Nanobody edits at the surface of HypC

The target was HypC, a small protein that helps assemble nickel-iron hydrogenases. The site spanned its N-terminal segment, several strands with their adjoining loops, and one face of a helical stretch. The binder was a 120-residue nanobody, numbered sequentially along its chain and not by an antibody scheme. All structures and effects on binding were computed, and none was measured.

Target sequence: MCLGIPAKIIEVDRENGVAVVDVFGNKAEVDITLVEDVEPGDYVMVHAGAAIAKVDEEQWKESFEMWKQVLEAVNREYERLYGNQSEA

Starting nanobody: QVQLQESGGGLVQAGGSLRLSCAASGSNFSDNIHGWYRQAPGKQRELLASIVTDVLTLYADSVKDRFTISRDNAKNTVYLQINSLKPEDTAVYYCNSVVIPSPSDLEFYWGQGTQVTVSS

In the starting model, the nanobody's CDR2 lay against the target's strands around Ile5, Val23 and Val46. CDR3 followed the target helix from Met66 to Glu77, and framework residues met the target's Tyr78 and Tyr82. Each trial was compared with the parent sequence, meaning the best design up to that point, and its edits were carried forward only if it did better.

Trial 1 made L56I+P103L+F108L, and predicted binding was reduced. In the parent, Leu56 of CDR2 had nestled among the target's Ile5, Val23, Phe24 and Asn26, while Pro103 and Phe108 of CDR3 had rested on the helix. The variant could not be placed reliably. All three positions stayed hydrophobic, so shape may have mattered more than greasiness.

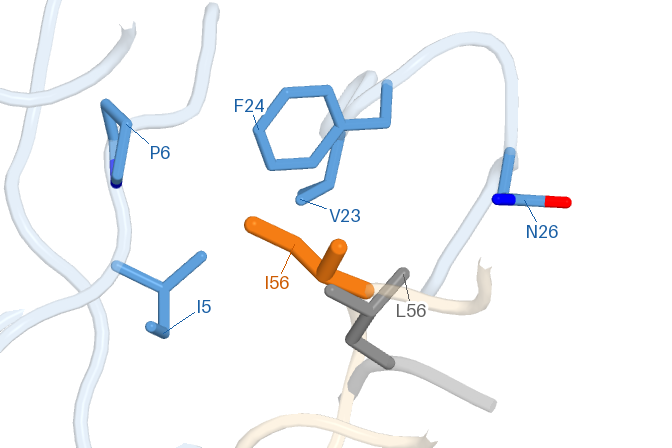
L56I beside target Ile5, Val23, Phe24 and Asn26, with the old side chain in gray, the new one in orange and target residues in blue. Throughout, dashed lines are the polar contacts of just the one model drawn; the text goes by what most predictions agree on, which may be fewer bonds.

Trial 2 introduced V52T+T53S+L58K+F108Y, and the modelled interface improved. The binder's Ser53 kept threonine's contact with target Ile5 and added hydrogen bonds to the backbone of Val46, Ala48 and Gly49, perhaps because the smaller side chain let CDR2 sit closer. The binder's unedited Asp31 gained hydrogen bonds to target His47 and the Leu3 backbone. Thr52 and Tyr108 stayed against target Trp67 and Glu77, respectively, and Lys58 made no lasting contact. All four edits entered the parent sequence.

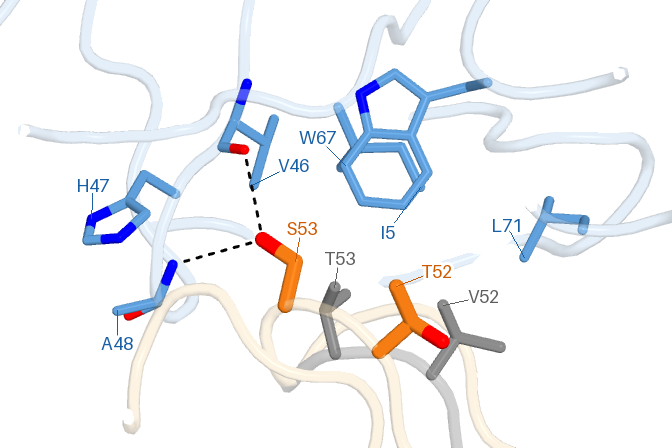
T53S and V52T with target Ile5, Val46, His47, Ala48, Trp67 and Leu71.

In trial 3, S30T+L56I+Y108Q was expected to hurt binding badly. The binder's Ser30 had only grazed target His47, whereas Leu56 had touched target Asn26 and Leu71, and Tyr108 had lain against Glu77. Changing the leucine's branching or losing the tyrosine ring seemed the likelier cost, but no dependable model of the complex emerged.

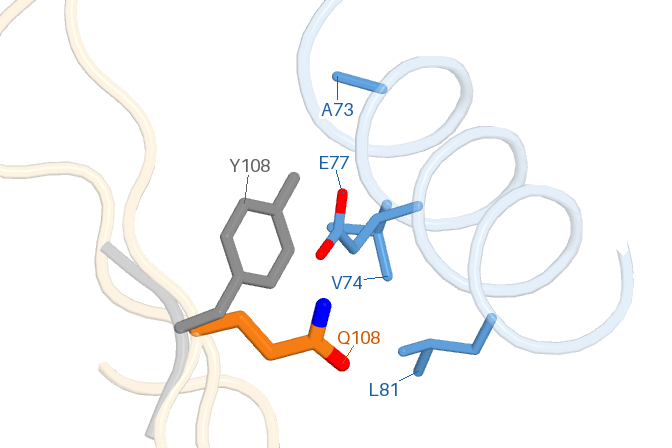
Y108Q laid onto the parent's pose, near target Ala73, Val74, Glu77 and Leu81.

Trial 4 combined I33L+L56F+L106W+Y108E, and predicted binding fell sharply. The binder's Ile33 and Leu106 had met target Trp67 and Val70. The variant's placement was uncertain, though the larger rings at 56 and 106 may have crowded the interface, and a glutamate at 108 could have repelled the target's Glu77.

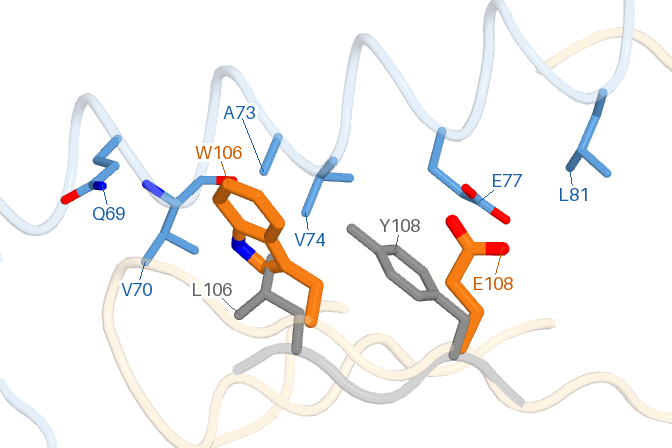
L106W and Y108E superimposed on the parent's pose, beside target Gln69, Val70, Ala73, Val74 and Glu77.

With S53G+V98I+I100V+Y108T in trial 5, the modelled interface deteriorated greatly, and no credible binding mode remained. Glycine removed the serine side chain from a hydrogen-bonded part of CDR2 and probably loosened the loop. Valine shortened the binder's Ile100, which had touched target Leu3, Trp67 and Val70. The contacts of binder positions 98 and 108 with target Val74 and Glu77 were also at stake.

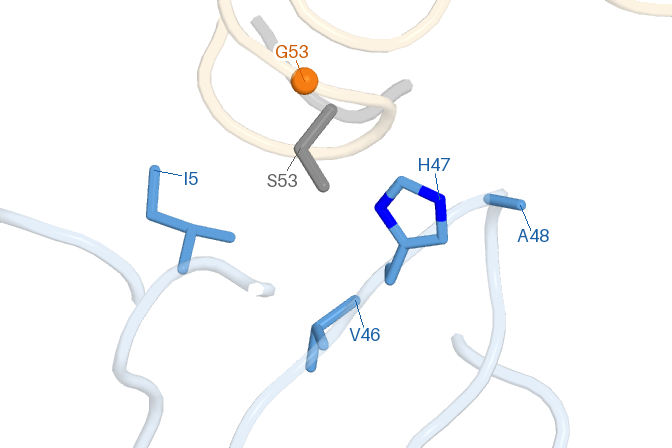
S53G next to target Ile5, Val46, His47 and Ala48.

Trial 6 tested D31F+P103I+Y108R, which was expected to reduce affinity substantially. Phenylalanine could not reproduce the side-chain hydrogen bonding of Asp31 in CDR1, and isoleucine replaced the rigid proline beside target Met66. Arginine might in principle have paired with target Glu77, but the complex was too poorly defined to show this.

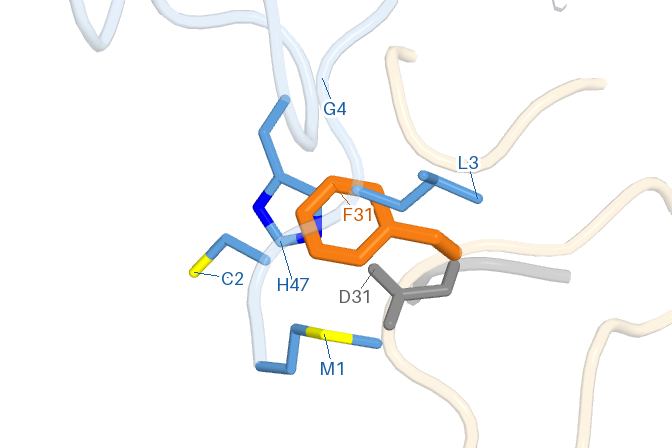
D31F laid onto the parent's pose, near target Met1, Cys2, Leu3 and His47.

Trial 7 made D31Y+D54E+L106V, and predicted binding was much weaker, with no trustworthy placement. Tyrosine can form hydrogen bonds, but is probably too long to stand in for aspartate between the target's Leu3 and His47. The other edits lengthened the binder's Asp54 beside target Ala48 and shortened Leu106 beside target Val70.

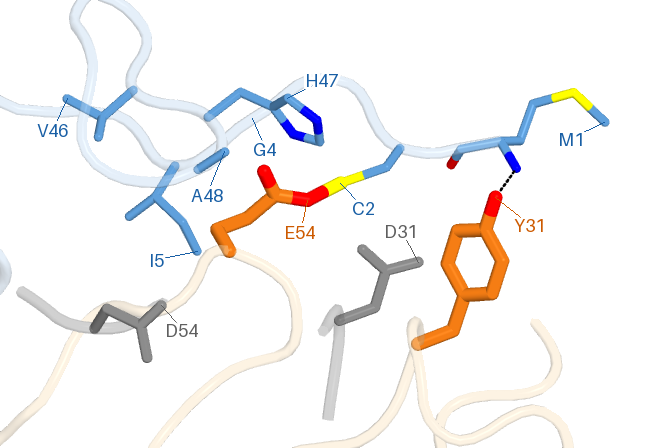
D31Y and D54E with target Met1, Cys2, Val46, His47 and Ala48.

In trial 8, I33M+V55A+L56S+L106I was expected to hurt considerably. The binder's Val55 had covered target Val23, Ala28 and Val46, so alanine there and serine next door stripped much of the hydrophobic surface from CDR2. That was a plausible cause, although the variant could not be positioned with confidence and its other edits affected contacts with the helix.

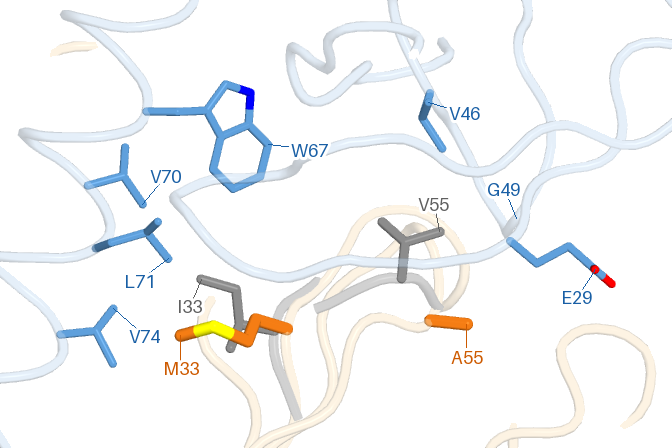
I33M and V55A superimposed on the parent's pose, with target Val46, Trp67, Val70 and Leu71.

Trial 9 brought T52I+S53N+V55I, and predicted binding improved. The binder's Ile55 reached target Val30 while retaining Ala28 and Val46, suggesting room for an extra carbon in this hydrophobic patch. Asn53 preserved hydrogen bonding to the target backbone and also leaned against Val46 and His47. Ile52 offered the target's Trp67 a fully nonpolar partner. The three edits were carried forward together.

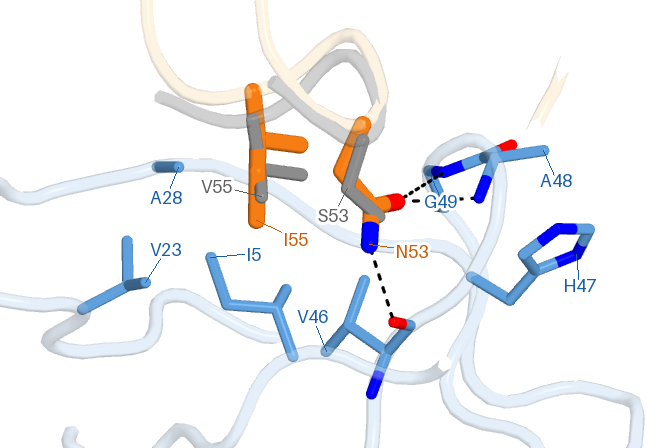
S53N and V55I among target Ile5, Val23, Ala28, Val46, His47 and Gly49.

Trial 10 applied N28D+S30Y+I52N, and the modelled interface deteriorated markedly. CDR1 actually gained hydrogen bonds, from Asp28 to the backbone of target Met1 and from Tyr30 to that of Ala48. However, the binder's Asn53 lost its contacts with target Val46 and His47 and its bond to Gly49. The large tyrosine may have competed with CDR2 for this loop, and an amide at 52 was probably a poor partner for target Trp67.

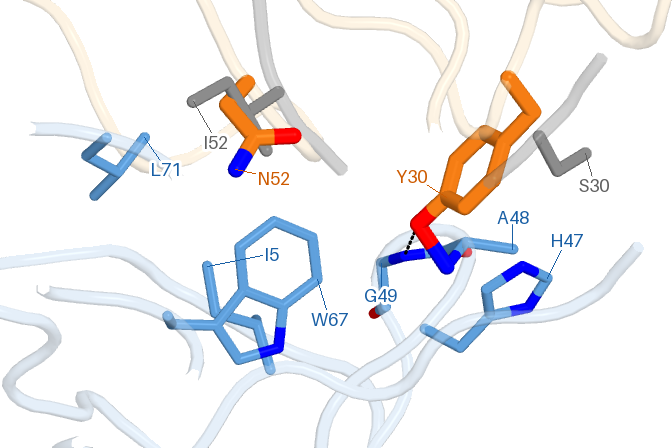
I52N and S30Y with target His47, Ala48, Gly49, Trp67 and Leu71.

For D31G+I100V+L106R+Y108W in trial 11, the prediction was a large drop in affinity. The binder's Arg106 formed a salt bridge with target Glu77, and Trp108 hydrogen-bonded to the same residue while spreading over Val74 and Tyr78. Meanwhile Gly31 gave up the bonds to target Leu3 and His47, and Val100 no longer reached Leu3 or Trp67. The gains along the helix apparently could not pay for these losses.

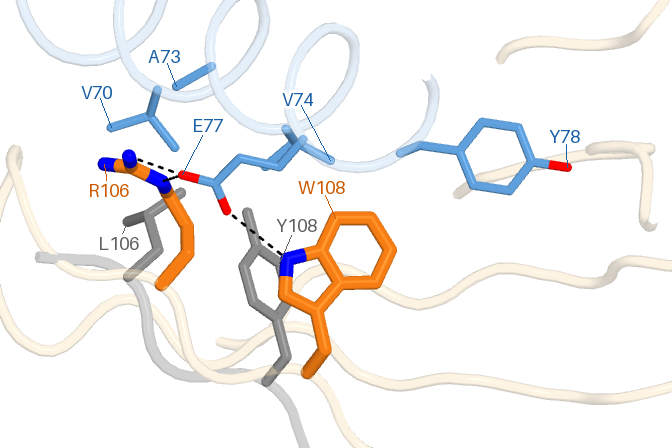
Y108W and L106R along target Val70, Ala73, Val74, Glu77 and Tyr78.

Trial 12 made S30L+N53S+P101L, which was expected to enhance affinity. The binder's Leu30 settled against target His47, which serine had merely brushed. Ser53 made fewer contacts than asparagine but kept hydrogen bonds to the backbone of target Ala48 and Gly49. Position 101 had no persistent target contact before or after, so any effect there was presumably through the shape of CDR3. This variant became the parent sequence.

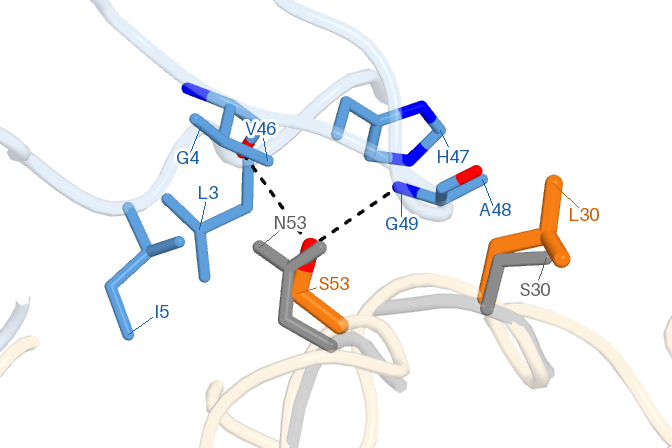
N53S and S30L beside target Ile5, Val46, His47, Ala48 and Gly49.

In trial 13, D31E+D54S+L56I strongly reduced predicted binding. The binder's Glu31 kept the bond to the target's Leu3 backbone but lost the one to His47, suggesting that length mattered as well as charge. Ser54 came away from target Ala48, and Ile56 traded target Ile5 for Val23. The unedited Ser53 lost its hydrogen bonds too, as though CDR2 had slipped.

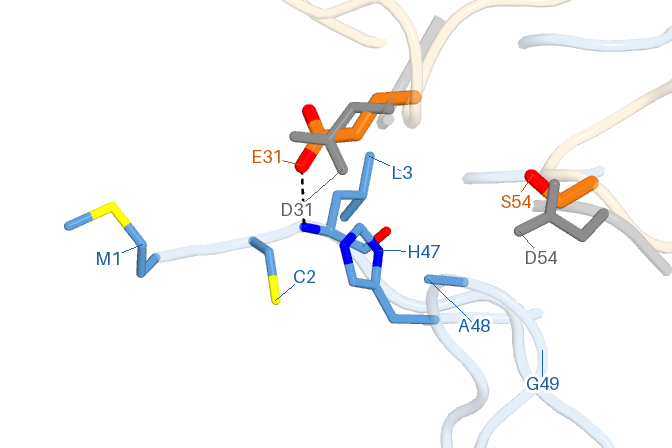
D31E and D54S with target Cys2, Leu3, His47, Ala48 and Gly49.

Trial 14 tried L30S+I55V+Y108F, and the modelled interface deteriorated. Each edit restored a starting residue. Ser30 fell back to a glancing contact with target His47, and Val55 no longer reached target Val30, while Phe108 added target Val74 to its contact with Glu77. The result supported the larger aliphatic residues at 30 and 55 and the tyrosine at 108, though only as a set.

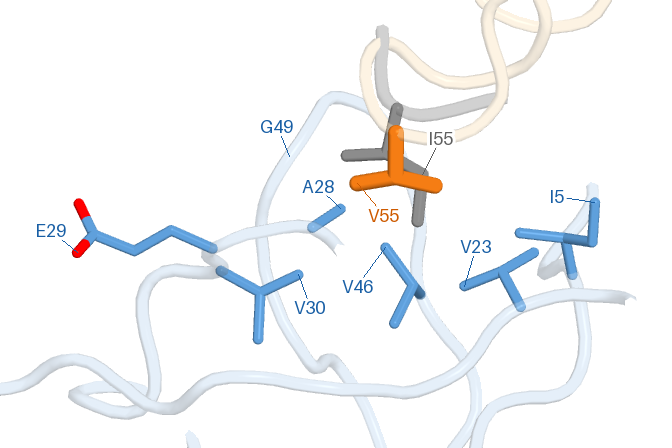
I55V among target Val23, Ala28, Val30 and Val46.

Trial 15 combined D31M+I55M+L56W and was expected to hurt binding severely. The binder's Met31 made no hydrogen bonds to the target, Met55 lost target Val23 and Ala28, and Trp56 touched Val23 in place of Ile5, Phe24 and Asn26. Ser53 again lost its bonds to the target backbone. Extra bulk in CDR2 may have pushed the loop out of register.

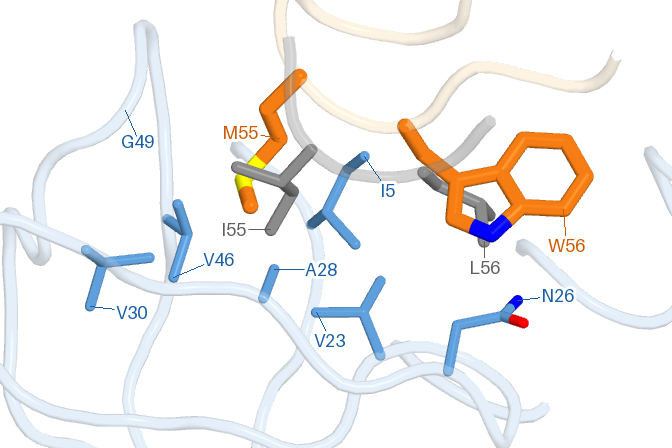
I55M and L56W with target Ile5, Val23, Asn26, Ala28, Val30 and Val46.

With D54S+I100Q+P103L+Y108W in trial 16, predicted binding dropped steeply and the binding mode became uncertain. Glutamine put a polar group where the binder's Ile100 had joined the hydrophobic cluster of target Leu3, Trp67 and Val70, a likely penalty. The proline lying against target Met66 and Gln69 was also gone, and the four effects could not be separated.

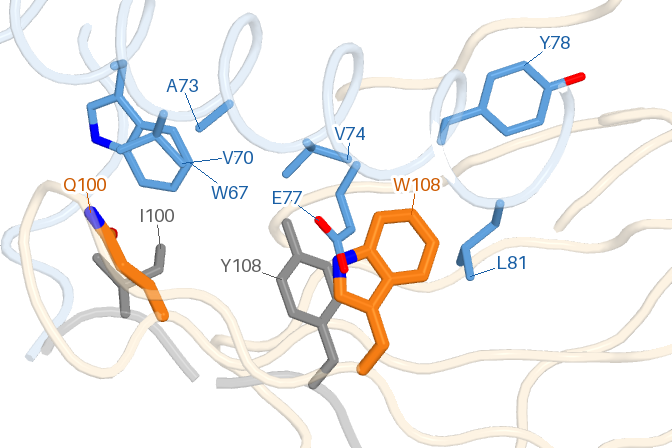
Y108W and I100Q beside target Trp67, Val70, Val74, Glu77 and Tyr78.

Trial 17 introduced I33A+S53N+L106Y, and a large loss of affinity was predicted, with no convincing arrangement of the two chains. Asparagine at 53 had worked in an earlier parent, although without Leu30. Suspicion therefore fell more on shrinking the binder's Ile33 away from target Trp67, or on adding a ring at 106, where leucine had only skimmed the helix.

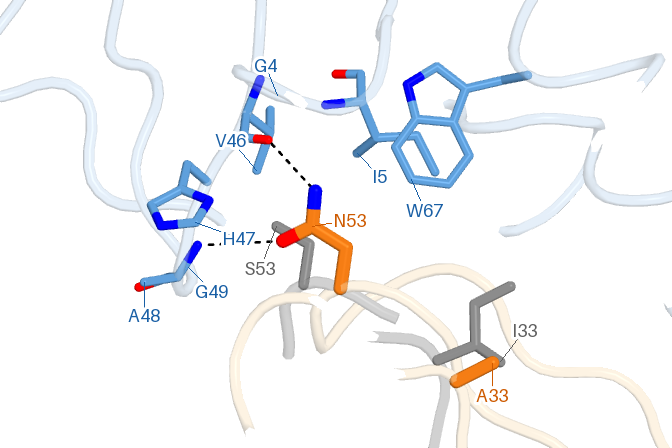
S53N and I33A with target Ile5, Val46, His47, Ala48 and Trp67.

In trial 18, L56I+V98A+L106I made the modelled interface much worse. The nanobody shifted on the target, and Ile56 again exchanged target Ile5 for Val23. Ile106 met target Val74, which Ala98 scarcely reached. Away from the edits, the binder's Asp31 lost its bond to the target's Leu3 backbone, and framework Leu47 lost its backbone bond to target Tyr78. Conservative edits had apparently been enough to unseat distant contacts.

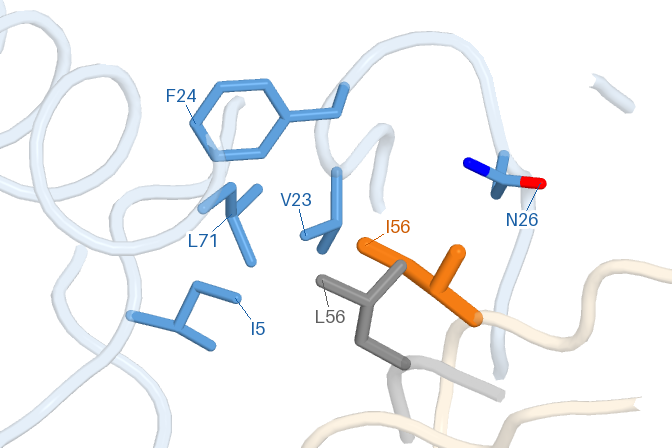
L56I near target Ile5, Val23, Phe24, Asn26 and Leu71.

Trial 19 made I33V+V98F+P103T, and predicted binding was greatly reduced. The binder's Phe98 spread across target Val74, Glu77 and Tyr78, Thr103 touched Met66 and Val70, and Val33 moved from target Trp67 to Val74. The whole nanobody shifted, and framework Tyr37 lost its contact and Leu47 its hydrogen bond with target Tyr78. The new ring may have displaced the framework from that tyrosine.

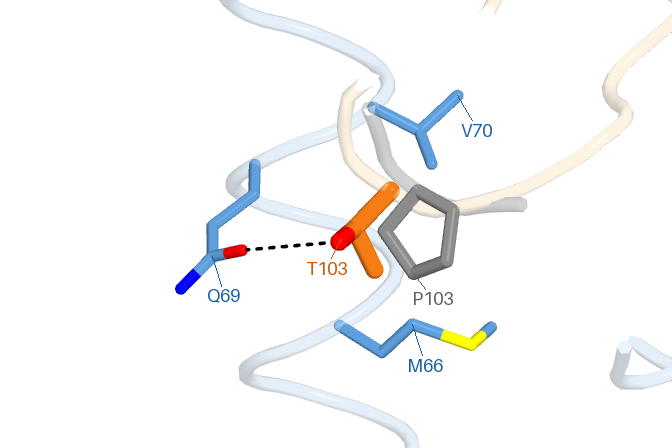
P103T beside target Met66, Gln69 and Val70.

The best design overall came from trial 12 and differed from the start by S30L+V52I+T53S+V55I+L58K+P101L+F108Y. Its predicted binding was far better than that of the starting nanobody, although confidence in the modelled interface was only moderate.

Final nanobody: QVQLQESGGGLVQAGGSLRLSCAASGSNFLDNIHGWYRQAPGKQRELLASIISDILTKYADSVKDRFTISRDNAKNTVYLQINSLKPEDTAVYYCNSVVILSPSDLEYYWGQGTQVTVSS

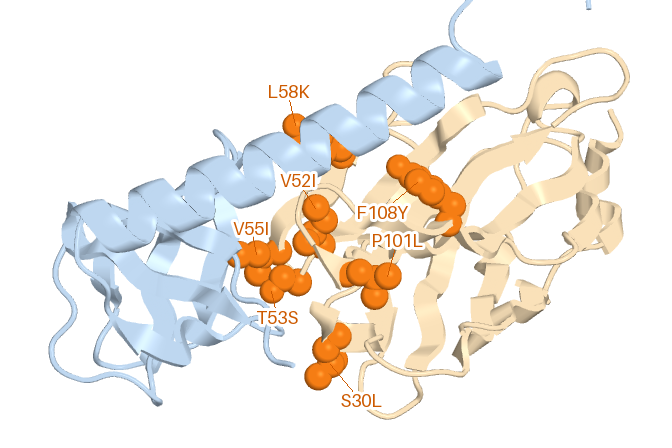
The final complex, with the target in pale blue, the binder in pale orange and side chains that differ from the start as orange spheres.

Because every trial changed several positions, the preferences that emerged were inferences from patterns. The predictions favored a hydrogen-bonded anchor, with the binder's Asp31 engaging target Leu3 and His47, and serine or asparagine at 53 against the target backbone around Ala48 and Gly49. Around it they favored medium-sized aliphatic side chains: Leu30 on target His47, Ile55 over target Val23, Ala28, Val30 and Val46, and Leu56 by target Ile5, Phe24 and Asn26. Isoleucines at binder positions 33, 52 and 100 surrounded the target's Trp67. Farther along the helix, the favored design placed Pro103 at target Met66, Tyr108 at Glu77, and the framework against Tyr78 and Tyr82.

The predictions argued against replacing the binder's Asp31, Ile33, Leu56, Ile100 or Pro103, since every variant that did so fared worse, even with closely similar residues. They also disfavored variants with new bulky rings at 30, 56, 98 or 106, and gave no reward for extra contacts with the target helix when the CDR1 and CDR2 hydrogen bonds or the framework's hold on target Tyr78 were weakened.